# Fitting a minibinder against a bacterial RNA methyltransferase

A proline stands out on the surface of this putative bacterial RNA methyltransferase, its ring meeting a cluster of side chains from the starting binder. It belongs to an exposed strand which, with a neighbouring helix and loop, forms the site for an 88-residue minibinder. All structures here were computed, and each reported change in binding is a model's assessment of the predicted interface, with nothing measured.

Target sequence: MYKVAWQLADLKGSELVYDLYTGTGTIANFVAGQAKKVIGLEYVEAAIEDAKVNSSINGISNTEFYAGDMKDLLDDAFLQQHGKPDVVITDPPRAGMHEDVCKMLLKAEPKRIVYVSCNPATQARDLKILSEKYSIVAVQPVDMFPHTMHVENVVSLTIN

Starting binder: DSEKERLNRIIRQMEFLIAFFKVFLKEADDDENAIKMAKEFRRQILINMEERFGLDFEDEKKKLDDMDSEELEELADYLEKILEKLKQ

Predicted complex (target, then binder):
């Protein structure tokens, strides 16, 4: 799964990347070598602490991690302080993203959004909102683990 | 992995994409941007099915830009029937 997200992010080395719902920072650390900087956001503070340790252990120096509720954390002040992302990678829970998160992505206007989801209904709902400014470039379903029945779908979007 | 297990995984992946598409079409309603994205998503479904099953959808891909919502739903039903035959 992270290989597909990394490939579809199509990073060239100059990008500011936001990794929404970063968890323990697996995707953020995986893509960091191809980005200028990666900012990971996650609700669970313990996961953020693990993400920082994982970056340190792997010798990764261009990641930053912040804990908070996504709809509150990703706001105008955050964008002003850290810069607008060039690329967003998002892997939300089954409920998808809050509408306010989708609206903030539309406002921030990253050139690319990579949306990872296990739930076709909430992914469809969120992508309908994003269709205001985005087009689909690629769709890649994957199995997360060889013996699970769970499908993850990776969609790459580009700004119109 | 057996060839049967590989096929079943690929079918589940395509079923995910079709489920997404059906929900997306209902969400899109008459929204012009959403209909454009639906056509883009359908193109990706056809590409994935061609790659995985060796099928040929060139005629369907050429028609996507001119399809209305009803025609897009008919194509979704057609693709489901293809997947159902592949399960057998």
């Amino acid at each position: 799964m992270y290989k597909v997200a990394w490939q579809l992010a199509d990073l060239k080395g100059s990008e500011l990347v936001y990794d929404l719902y970063t968890g323990t920072g697996t995707i953020a650390n995986f893509v960091a070598g191809q980005a200028k900087k990666v900012i990971g956001l996650e609700y669970v503070e313990a996961a953020i602490e693990d993400a920082k340790v994982n970056s340190s252990i792997n010798g990764i120096s261009n990641t930053e991690f912040y804990a908070g509720d996504m709809k509150d954390l990703l706001d105008d002040a955050f964008l002003q302080q850290h810069g607008k992302p060039d690329v967003v990678i998002t892997d939300p829970p089954r409920a998808g993203m809050h509408e306010d998160v989708c609206k903030m992505l539309l406002k921030a206007e990253p050139k690319r959004i990579v949306y990872v989801s296990c739930n076709p209904a909430t992914q469809a709902r969120d992508l309908k909102i994003l269709s205001e400014k985005y087009s689909i470039v690629a769709v890649q379903p994957v199995d997360m683990f060889p013996h699970t029945m769970h499908v993850e779908n990776v969609v790459s979007l580009t700004i119109n | 992995d057996s060839e049967k297990e590989r096929l079943n995984r690929i079918i589940r992946q395509m079923e995910f994409l079709i489920a997404f598409f059906k929900v997306f079409l209902k969400e899109a309603d008459d929204d012009e941007n959403a209909i454009k994205m639906a056509k883009e998503f359908r193109r990706q479904i056809l590409i994935n099915m061609e790659e995985r099953f060796g099928l040929d959808f060139e005629d369907e891909k050429k028609k996507l830009d001119d399809m209305d919502s009803e025609e897009l739903e008919e194509l979704a039903d057609y693709l489901e029937k293809i997947l159902e035959k592949l399960k057998q």

The binder's first helix ran from the loop around target Met149, past Pro141, to the target helix spanning Pro120 to Glu132. Its second helix followed the strand from Tyr134 to Pro141. Below, residues numbered above 100 belong to the target and the rest to the binder. Each variant was compared with the working design, the best one up to that point.

## The two ends of the site

Arg12Tyr + Met37Leu weakened the modelled interaction. Tyr12 kept the arginine's contact with target Met149, added a hydrogen bond to its backbone and reached Val151. At the opposite end, Met37 had lain among Leu127, Ser131, Tyr134 and Ile136, whereas the shorter, branched leucine touched Ser135 in place of Tyr134. Binder Glu27 also left Lys128. A poorer fit at position 37 is plausible, though either replacement could have been responsible.

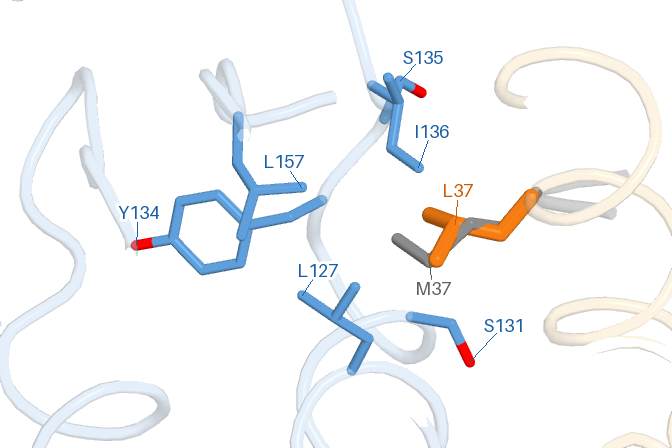
Met37Leu near Leu127, Ser131, Tyr134 and Ile136, with the old side chain in gray, the new one in orange and target residues in blue. Each close-up shows one of several predicted models, with close polar atoms joined by dashes; some don't hold up in repeat predictions, and the text doesn't count them.

With Arg9Ala + Ala19Thr, the predicted effect was neutral. Alanine gave up the arginine's salt bridge to target Asp143, while Thr19 found a contact with Pro120 and binder Gln13 gained one with Val142. The salt bridge may have been worth little, or the gains offset its loss. The starting binder remained the working design.

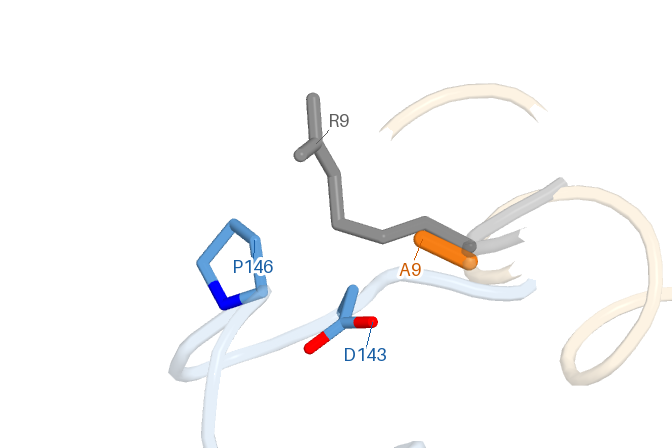
Arg9Ala beside target Asp143 and Pro146.

## Along the exposed strand

Gln44Ser had a negative predicted effect. The glutamine had hydrogen-bonded to the backbone of target Val137 and rested against Ala138 and Val139. Serine retained only the Val139 contact, and binder Asn48 lost its own bond to that residue's backbone. An exposed strand offers backbone groups to polar side chains, and serine was probably too short to use them.

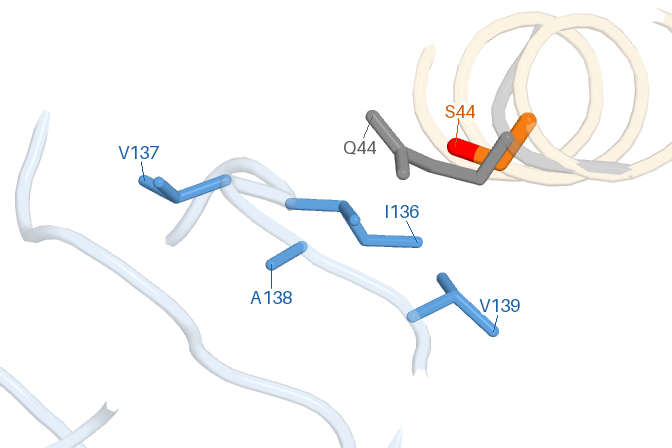
Gln44Ser alongside the target strand from Ile136 to Val139.

The modelled interaction became much weaker with Met37Thr + Phe41Ile. Thr37 no longer reached target Leu127 or Tyr134, and Ile41 kept Ile136 but lost Val139. Binder Glu40 also lost its hydrogen bond to Ser135. Both new side chains are smaller and branch close to the backbone, so together they likely left this hydrophobic patch underfilled.

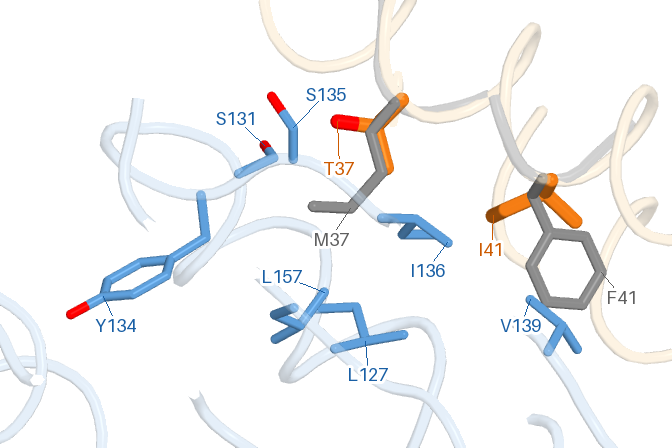
Met37Thr + Phe41Ile facing target Leu127, Tyr134, Ile136 and Val139.

For Arg12Tyr + Phe41Asp, the predicted effect was strongly negative. Tyr12 made the same contacts as before, but Asp41 only grazed target Ile136 and Val139, which the phenyl ring had covered. A carboxylate is costly to bury against such side chains, making it the likelier culprit, although the tyrosine was never tested alone.

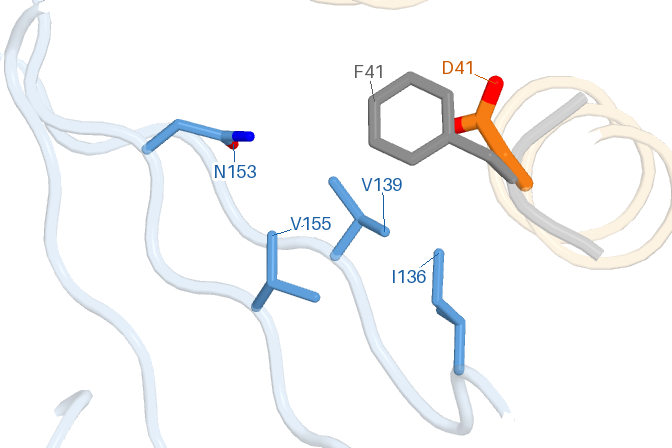
Phe41Asp opposite target Ile136 and Val139.

## The Met149 loop and Pro141

Arg12His strengthened the modelled interaction. Histidine preserved the contact with target Met149 and added a hydrogen bond to its backbone, which a compact polar ring may be well placed to make. Tyrosine had formed such a bond too, but its accompanying replacements could have masked any benefit. His12 entered the working design.

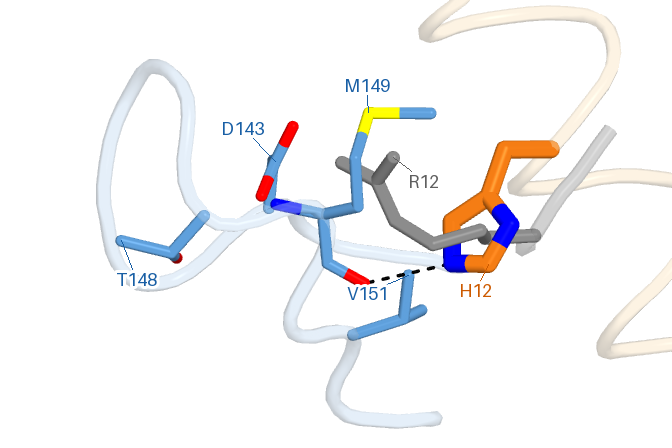
Arg12His near target Asp143, Thr148, Met149 and Val151.

Asn48Gln left the modelled interaction essentially unchanged. The longer amide kept the hydrogen bond to the backbone of target Val139 and added one to Gln140, while binder Met14 lost touch with Pro141. Either amide seemed to suit the position, and Asn48 stayed.

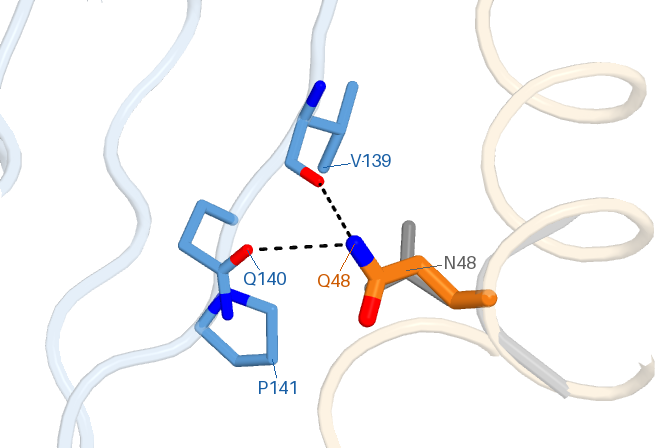
Asn48Gln next to target Val139, Gln140 and Pro141.

Met14Trp made the modelled interaction far weaker. Methionine had leaned on target Pro141, but tryptophan found no lasting contact. Other contacts shifted along the first helix: Leu17 left Val139 and Phe20 left Asn153, while Phe16 picked up Cys118. The bulky, rigid indole may have failed to fit and nudged the helix out of place.

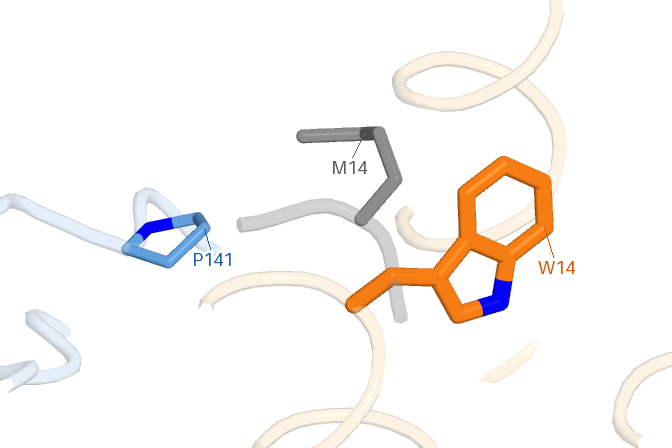
Met14Trp beside target Pro141.

## The strand's polar groups

The predicted effect of Asn48Leu + Arg52Val was sharply negative. Leucine cannot make the asparagine's side-chain hydrogen bond to the backbone of target Val139, and it merely brushed Pro141. Val52 made no stable contact, though the arginine had been only marginally engaged with Gln140 and Pro141. Binder Met14 also left the proline. The missing amide is the more obvious explanation, but it was not isolated.

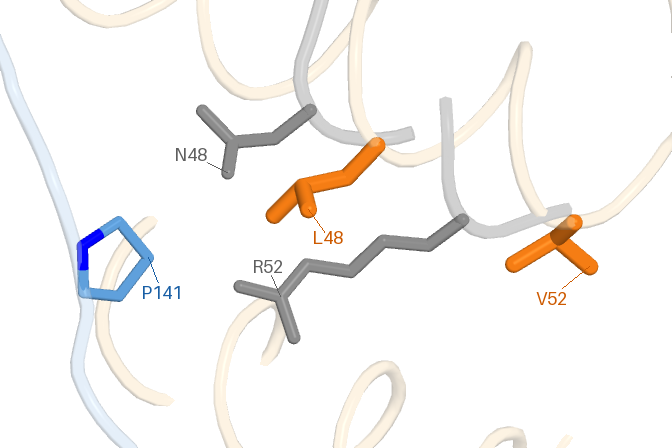
Asn48Leu + Arg52Val near target Pro141, with the old binder laid onto the new pose.

Glu40Leu + Gln44Ile weakened the modelled interaction greatly. Glu40 had hydrogen-bonded to target Ser135 and the backbone of Ile136, and Gln44 to the backbone of Val137. All these bonds disappeared, leaving Leu40 scarcely in contact and Ile44 against Val139 alone. Despite its hydrophobic side chains, this strand apparently needed polar partners for its backbone.

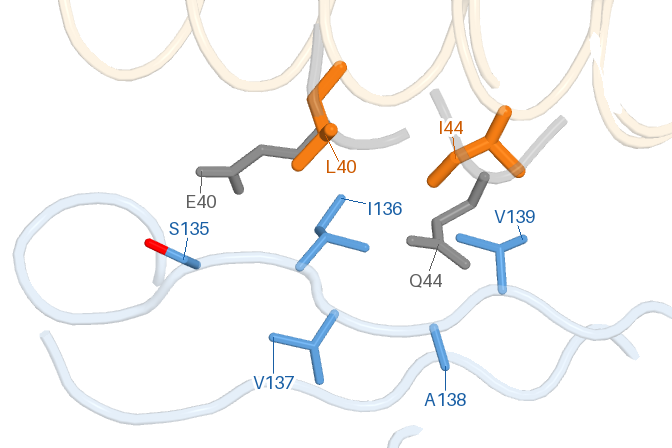
Glu40Leu + Gln44Ile along the target strand from Ser135 to Val139.

## Against the target helix

With Phe20Tyr + Arg42Leu, the modelled interaction grew stronger. Tyr20 kept the ring's contacts with target Pro120, Gln123 and Asn153, gave up Leu127 and formed a hydrogen bond to Gln123. A hydroxyl plausibly suits these partly polar surroundings. Position 42 had no consistent target contact before or after, though an indirect contribution remained possible. Both replacements were carried forward.

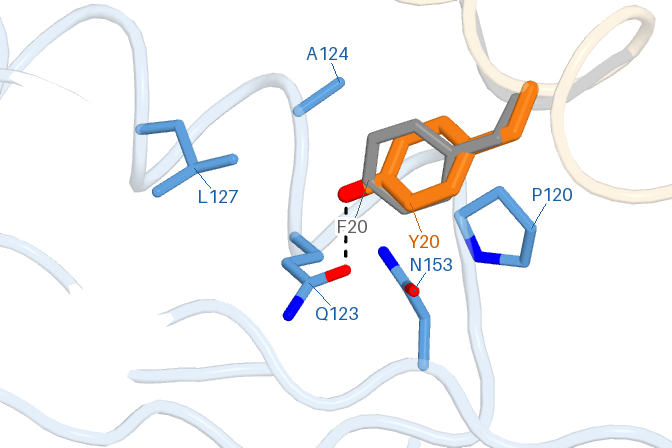
Phe20Tyr among target Pro120, Gln123, Leu127 and Asn153.

Tyr20Met + Glu27Arg had no appreciable predicted effect. Met20 still touched target Pro120 and Gln123 but lost the hydrogen bond and Asn153. Arg27 kept only Arg125, where the glutamate had also met Ala124 and Lys128. The contacts do not explain why these losses were tolerated, and they caution against treating the tyrosine's bond as essential. The working design kept Tyr20 and Glu27.

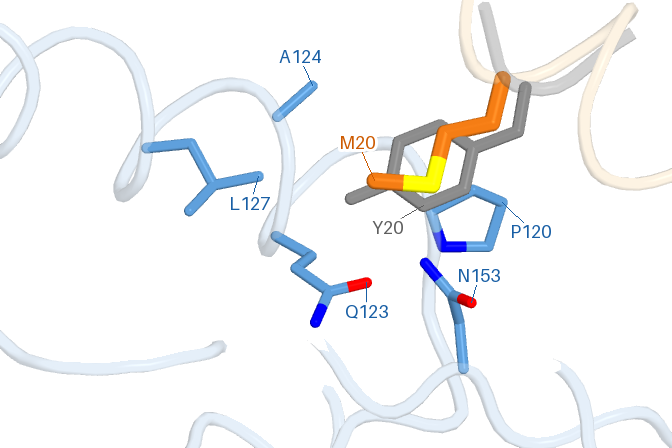
Tyr20Met facing target Pro120, Gln123 and Asn153.

A large negative effect was predicted for Asp31Ser + Met37Leu. Ser31 largely withdrew from target Lys128, removing an acidic neighbour from the lysine, and Leu37 again missed Tyr134. Binder Glu27 lost its packing against Lys128, and Ala34 its backbone hydrogen bond to Ser131. This end of the interface seems to have loosened, with the share of each replacement unknown.

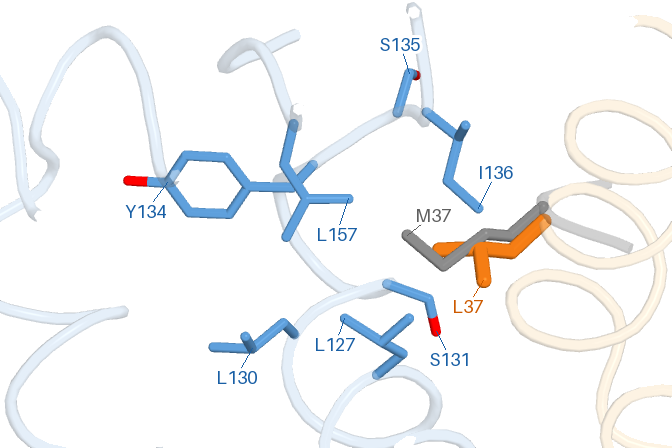
Met37Leu among target Leu127, Ser131, Tyr134 and Ile136.

## Across both binder helices

The predicted effect of Asn8Leu + Glu40Gln was positive. Position 8 stayed clear of the target, and Gln40 reproduced the glutamate's contacts, including the hydrogen bonds to Ser135 and the Ile136 backbone. The contacts at these positions therefore do not account for the gain. A neutral amide may be easier to bury, or leucine may favour the binder's helix. Both joined the working design, in which Tyr20 now bonded to the backbones of Ser117 and Val151.

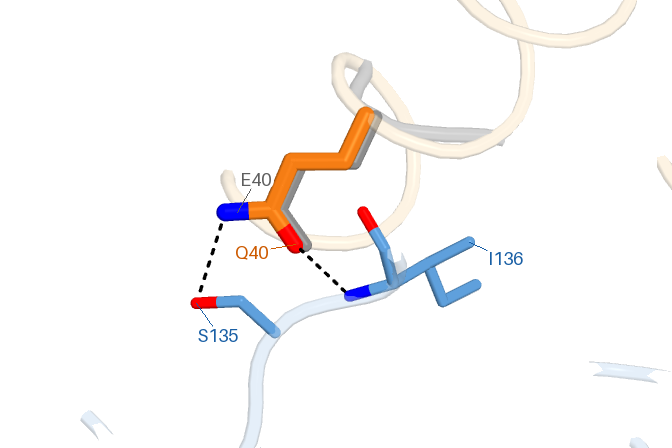
Glu40Gln beside target Ser135 and Ile136.

Under Gln13Met + Phe24Leu, the modelled interaction weakened. Met13 kept target Pro141 and added Asp143, while Leu24 held Ala124 and Leu127 but fell short of Lys128. Binder Met14 left Pro141, and Tyr20 traded its backbone partners for Gln123. Either replacement might have reseated the first helix.

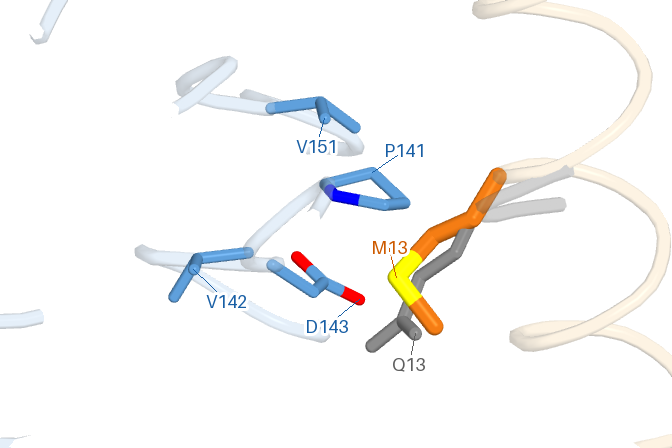
Gln13Met near target Pro141, Val142 and Asp143.

Met14Trp + Gln44Val produced a much weaker modelled interaction. Tryptophan again lost target Pro141, and valine kept Ala138 and Val139 but could not reach Val137. Tyr20 once more switched to Gln123. Since Met14Trp alone had caused a large predicted loss, the cost of the valine could not be judged.

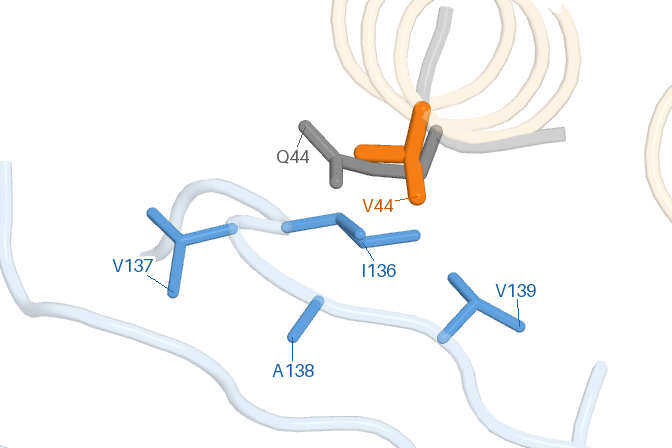
Gln44Val against the target strand from Ile136 to Val139.

## The whole interface

The best design carried Asn8Leu + Arg12His + Phe20Tyr + Glu40Gln + Arg42Leu. Its interface was confidently predicted, and its modelled interaction was far stronger than that of the starting binder.

Final binder: DSEKERLLRIIHQMEFLIAYFKVFLKEADDDENAIKMAKQFLRQILINMEERFGLDFEDEKKKLDDMDSEELEELADYLEKILEKLKQ

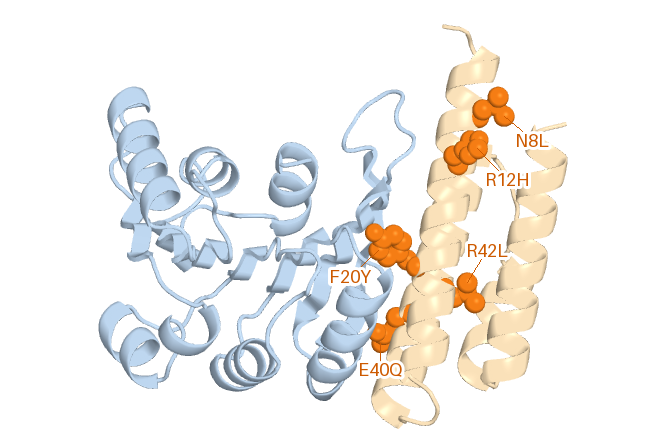
The final complex, with the target in pale blue, the binder in pale orange and the side chains that differ from the start as orange spheres.

Along the target strand, the predictions favour long or large hydrophobic side chains, binder Met37 and Phe41, over Leu127, Ile136 and Val139. Beside them they favour amides: Gln40 at Ser135 and Ile136, Gln44 along Val137 to Val139, and Asn48 or Gln48 at the Val139 backbone. Variants that shrank the hydrophobic pair, put a charge at 41 or removed those polar groups all fared worse, although most combined replacements.

On the first helix, the predictions favour histidine at 12 against target Met149 and a flexible methionine at 14 against Pro141. His12 is the only gain traced to a single replacement, yet its hydrogen bond was absent from the final model, so its fit may matter more. Tyr20 near Pro120, Phe24 over the target helix and Asp31 by Lys128 have less direct support. The clearest things to avoid are tryptophan at 14 and a side chain as short as serine at 44.